Scientist: How does a helical minibinder grip a surface where hydrophobic patches lie among charged and polar side chains? The target is a family I36 peptidase inhibitor from Actinomycetes, or possibly one domain of it.

The target sequence is: MFTKTTKTMVAAAAMTFGLFGVTATPANAASGGGCYDHPNTDPCISLSGNFLYADFYQNKRPDASMSTAVLAIIKNGLTATSQSYDLTRTGRYGPISNNIATLPPSNGSAYARVRVYTNTGALHYEVRSPTQYW

The starting binder is: QPYKIDEKKFSKASKKEKKEMEIEYLEHTIPYLKDFLSEVKESIIKVKAEKPKSKKSEKEKIREYTKLNEEKEALEQLIDYMKKELKKLQA

Predicted structure:
């Protein structure tokens, strides 16, 4: 029986805000982002205000080879936010979000990453969105 | 509880003070994250050792194992990054 959860990525993501928010000061116009067009899974990222938003669209009907997906926002090379989903249908999963700013706003980049696992827990494939800049 | 930088103090701080605040933040946060990583590793061991008694609990075990390994990878990357930043600031 495995019913206990010790900690979540929410706690780890909260700690990264402190470091990234205090290291840079210049603000830039947002650019990039959007969706990657993949036969099975379309990861997407956008920036609205100070928040990154990531989701994905499952295009192929899930089966034993596509059982679980882990959607993550990879911000400045680090996992900032992540969420697991049981793949039970085609269509949209998410969104998840991450605040890019402490004060003041800073330069950065991020992409959405989806890892799709089989029903035995093996990594089947990984896809990523285009990079969002700010 | 994790150490947090006071954003108002940081925004008003001199360049030297900002560097000192960043060092203090990293020195407090790295050990906390290492403790968290140890907890995740312990949980991975426990979940791996579980003997599920049904297809439903087997699926739940695999899901939790996958989630924990994702968390472990993310923590290892973050700790490595923070150690490198601390070394840069202390050089």
């Amino acid at each position: 029986m495995f019913t206990k959860t010790t900690k979540t990525m929410v706690a780890a993501a909260a700690m990264t805000f402190g470091l990234f928010g205090v290291t840079a000061t210049p603000a830039n116009a947002a650019s990039g982002g959007g969706c990657y067009d993949h036969p099975n899974t379309d990861p997407c990222i956008s920036l609205s205000g100070n928040f990154l938003y990531a989701d994905f669209y499952q295009n192929k009907r899930p089966d034993a080879s596509m059982s679980t997906a882990v959607l993550a926002i990879i911000k400045n090379g680090l996992t900032a936010t992540s969420q697991s989903y049981d793949l039970t249908r085609t269509g949209r999963y998410g969104p998840i979000s991450n605040n890019i700013a402490t004060l003041p706003p800073s330069n950065g980049s991020a992409y959405a990453r989806v890892r799709v696992y089989t029903n035995t827990g093996a990594l089947h494939y990984e896809v990523r969105s285009p990079t969002q800049y700010w | 509880q994790p150490y947090k930088i006071d954003e108002k103090k940081f925004s008003k701080a001199s360049k030297k003070e900002k560097k000192e605040m960043e060092i203090e933040y990293l020195e407090h946060t790295i050990p906390y994250l290492k403790d968290f990583l140890s907890e995740v590793k312990e949980s991975i061991i426990k979940v791996k050792a579980e003997k599920p008694k049904s297809k439903k609990s087997e699926k739940e075990k695999i899901r939790e194992y996958t989630k924990l390994n994702e968390e472990k990878e993310a923590l290892e990357q973050l700790i490595d990054y923070m150690k490198k930043e601390l070394k840069k600031l202390q050089a």

Colleague: Computation, not measurement, supplies every structure here and every verdict on whether binding rises, falls or holds. Each round is compared with the working design, the best so far. Mutated residues belong to the binder, and the residues they contact belong to the target.

Scientist: Helix 2's E39 forms a salt bridge with K7. Helix 3's E70 pairs with R113 and R115, hydrogen-bonds to Y117 and rests against V70. What about E to R at positions 39 and 70?

Colleague: Predicted affinity is far lower, with no reliable binding pose. Both charge reversals probably bring repulsion, though their effects can't be separated.

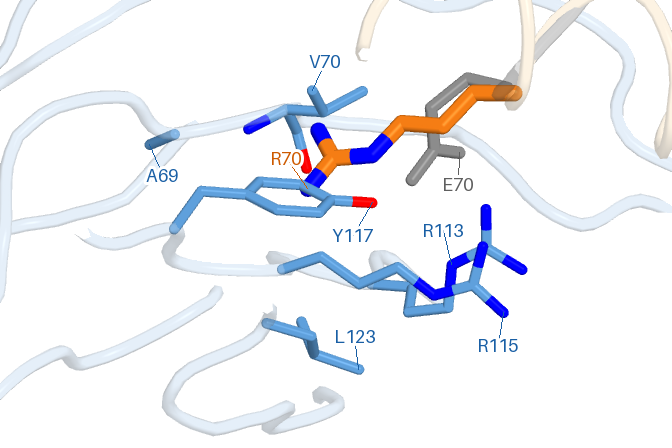
E to R at position 70, overlaid on the earlier pose near target R113, R115 and Y117, with the old side chain gray, the new orange and target residues blue. Each close-up shows one of several predicted models, with close polar atoms joined by dashes; some don't hold up in repeat predictions, and the text doesn't count them.

Scientist: And E to D at position 70, starting from the same contacts?

Colleague: Predicted affinity is much lower, and the binder's placement is uncertain. Aspartate keeps the charge but is one carbon shorter, suggesting that reach matters too.

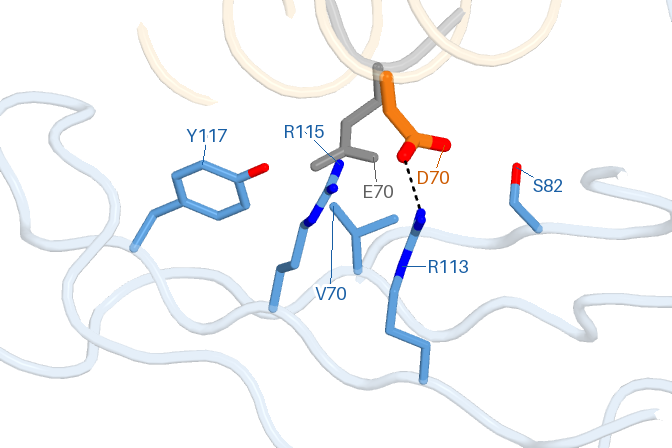
E to D at position 70, with target R113, R115 and Y117.

Scientist: Loop residue I5 has no consistent partner, while helix 2's F36 lies against K7. What of I to S at position 5 with F to E at position 36?

Colleague: The pair gives far lower predicted affinity and no dependable pose. Losing aromatic packing could be responsible, but the serine may contribute.

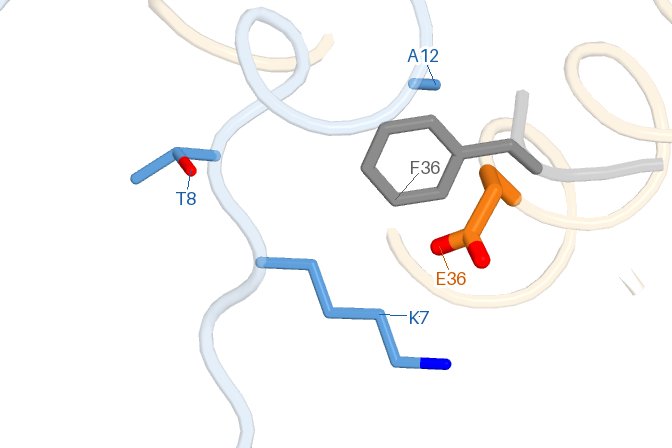
F to E at position 36, with target K7, T8 and A12.

Scientist: In helix 3, E70 holds the two arginines and binder L78 grazes target L78. How about E to F at position 70 with L to I at position 78?

Colleague: Predicted affinity is far lower, without a trustworthy pose. Phenylalanine cannot form salt bridges and isoleucine suits helices less than leucine, so either could hurt.

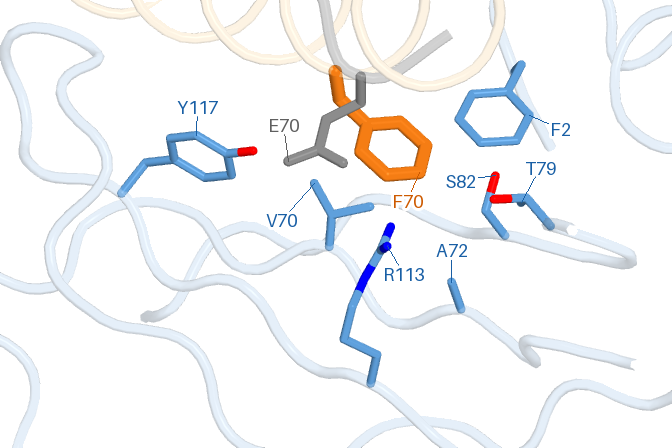
E to F at position 70, with target V70, R113 and Y117.

Scientist: What does L to E at position 78 do to that glancing contact?

Colleague: It leaves predicted affinity much lower and the pose unresolved. So faint a contact hardly explains this; perhaps the leucine supports the binder's own fold.

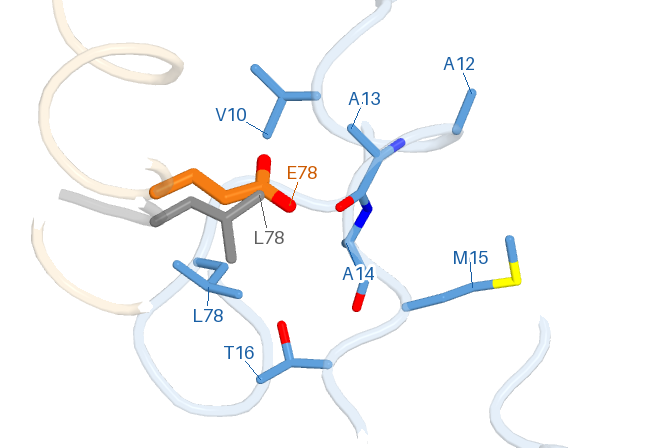
L to E at binder position 78, with target V10, A13 and L78.

Scientist: E22 in helix 2 lacks a steady partner. What follows from E to W at position 22?

Colleague: Predicted affinity is higher, and this becomes the working design. The binder shifts, and W22 settles against M15 and L19, whose hydrophobic side chains plausibly suit a broad ring better than a carboxylate.

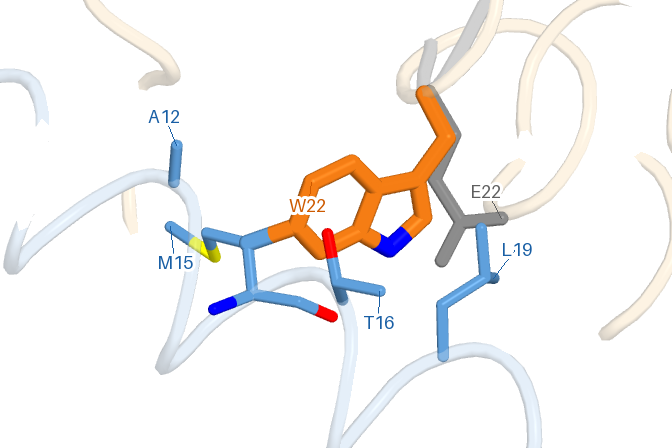
E to W at position 22, with target M15 and L19 and the old binder overlaid on the new pose.

Scientist: Helix 3's Y81 leans on target L78. And Y to E at position 81?

Colleague: Far lower predicted affinity results, with no credible pose. A charged side chain is probably a poor substitute for a ring against leucine.

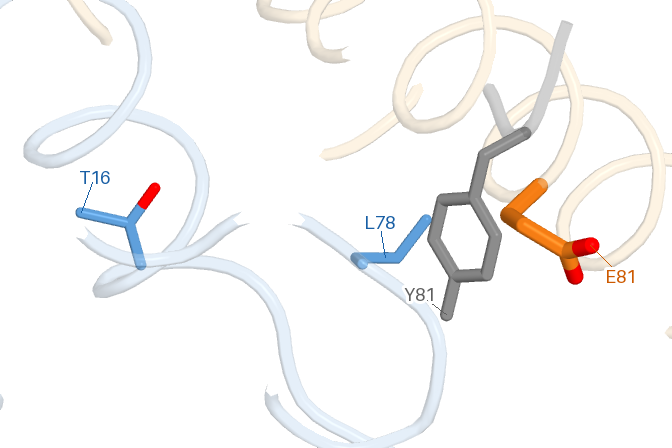
Y to E at position 81, with target T16 and L78.

Scientist: I62, also in helix 3, touches T120. How does I to L at position 62 fare?

Colleague: Predicted affinity is lower. In a shifted pose, L62 touches N119 and T120, and binder E71 meets M9. These added contacts don't explain the loss.

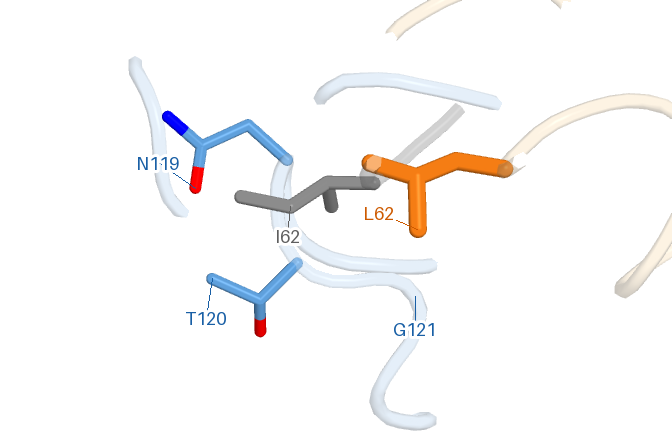
I to L at position 62, with target N119 and T120.

Scientist: Helix 1's F10 brushes L103. What about F to Y at position 10?

Colleague: Predicted affinity is about the same, so F10 stays. The pose moves, Y10 meets L103 and P104, binder E7 reaches F20 and G21, and W22 adds L103. More contacts need not mean a better design.

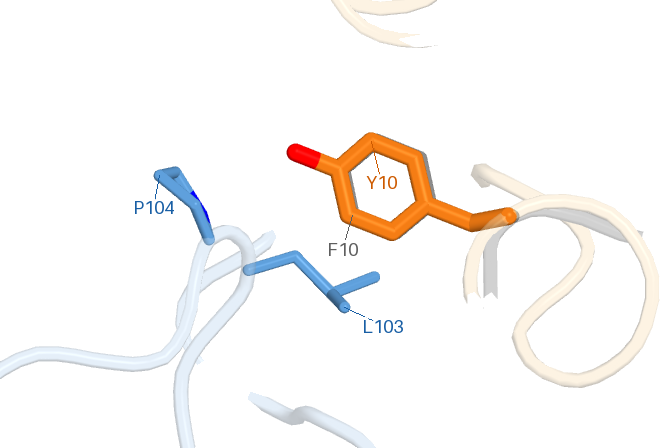
F to Y at position 10, with target L103 and P104 and the old binder overlaid on the new pose.

Scientist: E70 still engages V70, Y117 and both arginines. And E to Y at position 70?

Colleague: Predicted affinity is much lower, with no convincing placement. Tyrosine can hydrogen-bond, but presumably cannot replace the negative charge.

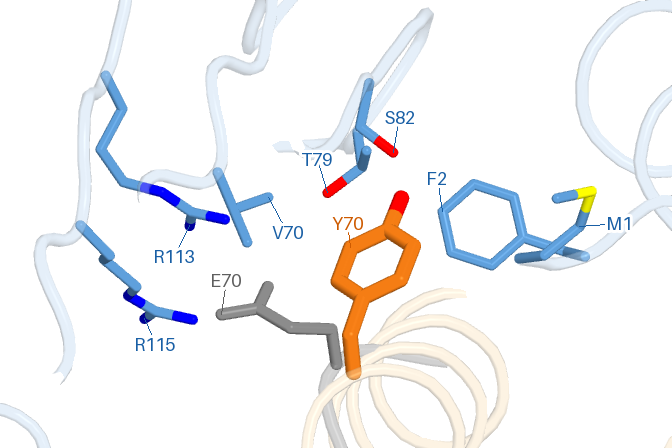
E to Y at position 70, overlaid on the earlier pose near target V70, R113 and R115.

Scientist: What about I to L at position 5, the loop residue without a regular partner?

Colleague: Predicted affinity is essentially unchanged, and I5 remains. Leucine only skims M15, probably too lightly to matter.

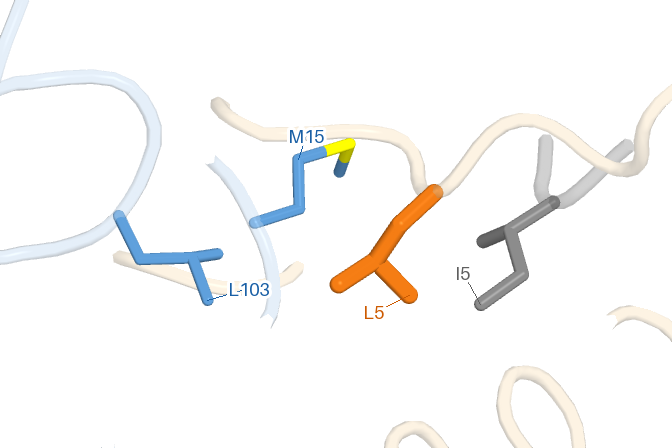
I to L at position 5, with target M15 and L103.

Scientist: Helix 3's K67 makes no lasting contact. What does K to E at position 67 bring?

Colleague: Higher predicted affinity, so E67 joins the working design. It touches and hydrogen-bonds to S84. As the pose adjusts, binder R63 bonds to that serine's side chain and backbone, and W22 gains F20. The polar network may explain the benefit.

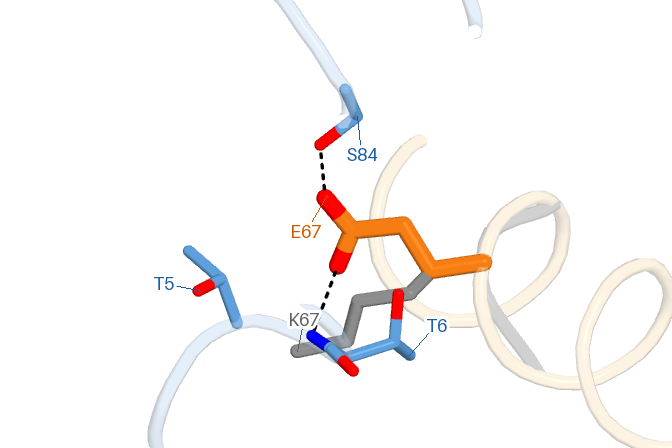
K to E at position 67, with target T6 and S84 and the old binder overlaid on the new pose.

Scientist: Further along helix 3, E73 forms a salt bridge with R115. And E to N at position 73?

Colleague: Predicted affinity is lower. The binder shifts and N73 finds no steady partner, likely because it is shorter and uncharged.

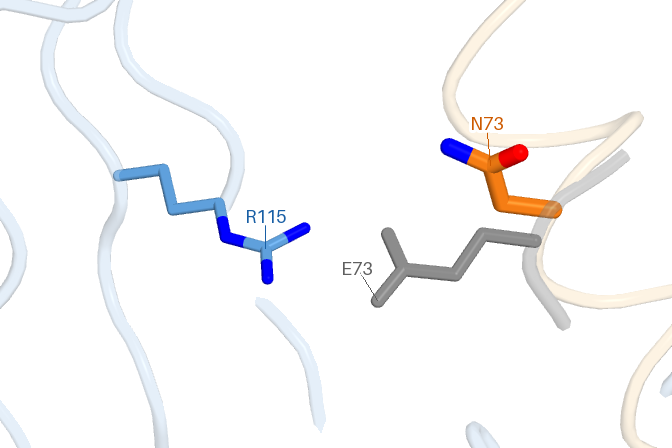
E to N at position 73, with target R115.

Scientist: F10 now has no stable contact, and helix 3's T66 sits against Y117. What of F to Y at position 10 with T to I at position 66?

Colleague: Predicted affinity is higher, and both mutations carry forward. In the altered pose, Y10 grazes L19, while I66 covers T68, Y117 and G121. Isoleucine's larger nonpolar surface may help, and Y10 alone was neutral earlier, but the background differs and I66 is not isolated.

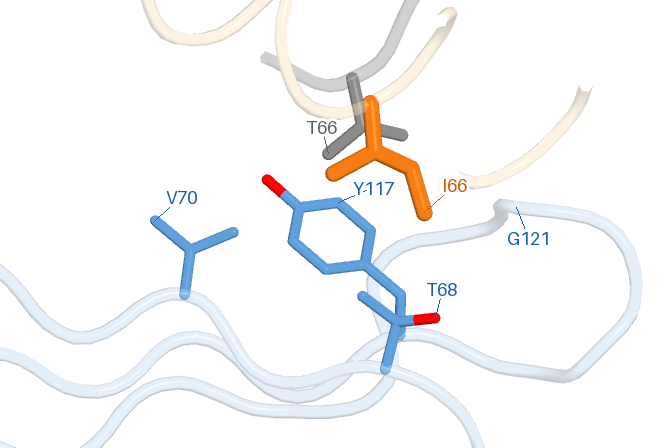
T to I at position 66, with target T68, Y117 and G121.

Scientist: Helix 1's E7 just reaches L19. How about E to Q at position 7?

Colleague: Predicted affinity holds about level, so E7 stays. Q7 hydrogen-bonds to the L19 backbone and binder Y25 meets F17. The new bond may merely replace one to water.

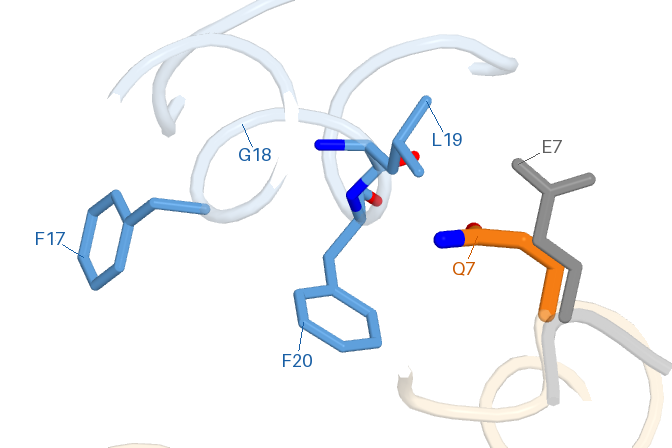
E to Q at position 7, with target F17, L19 and F20.

Scientist: Helix 3's R63 bonds to S84 and pairs with D86, while E70 keeps its arginines, V70 and Y117. What about R to K at position 63 with E to K at position 70?

Colleague: Predicted affinity is far lower. K63 keeps only the D86 salt bridge, and K70 touches V70 and bonds to S82, losing the arginines and Y117. The shifted binder gains contacts through F36, E73 and Q77, but loses packing on target G121 and S84. Disruption of either polar network could contribute.

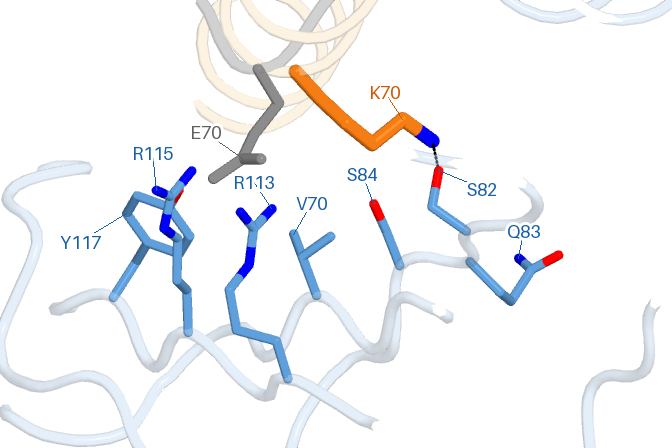
E to K at position 70, with target S82, R113 and R115.

Scientist: With E70 in that same network and Y81 against target L78, what about E to W at position 70 with Y to T at position 81?

Colleague: This gives much lower predicted affinity. W70 lies against V70, A72, T79 and S82, and T81 still touches L78. The extra packing apparently cannot offset losing the salt bridges, the tyrosine ring, or both.

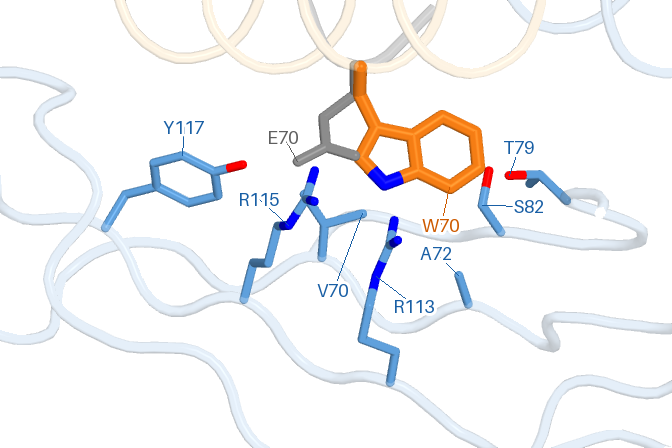
E to W at position 70, with target V70, A72, T79 and S82.

Scientist: Which design ranks best overall?

Colleague: The one carrying Y10, W22, I66 and E67. Its predicted affinity is far higher than the starting binder's, and its interface is confidently modelled.

Its sequence is: QPYKIDEKKYSKASKKEKKEMWIEYLEHTIPYLKDFLSEVKESIIKVKAEKPKSKKSEKEKIREYIELNEEKEALEQLIDYMKKELKKLQA

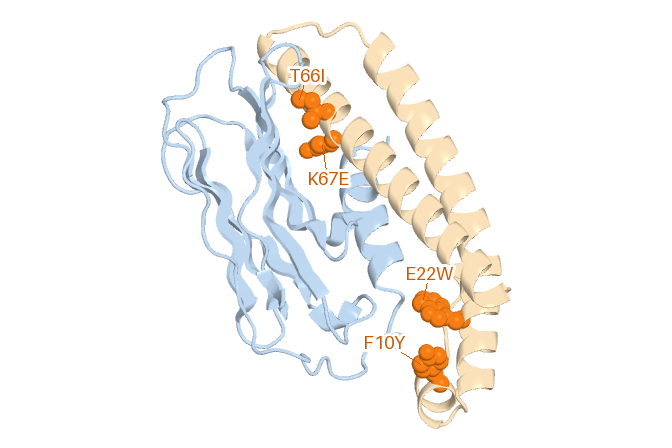
The whole final complex, with the target pale blue, the binder pale orange and side chains that differ from the start as orange spheres.

Scientist: So what does this target want from a binder?

Colleague: The predictions favor an interface centered on helix 3. Position 70 calls for glutamate facing target R113, R115 and Y117: every variant replacing it fares far worse, even with aspartate. Binder E73 adds another bridge to R115, R63 engages S84 and D86, and E67 links S84 with K7 in the final model.

Around these charges, the predictions favor hydrophobic or aromatic side chains: I62 on T120, I66 on Y117, Y81 on target L78, and helix 2's W22 on L19 and F20. They disfavor glutamate at binder positions 78 and 81, leucine at 62 and asparagine at 73, while conservative single mutations at 5, 7 and 10 make little difference.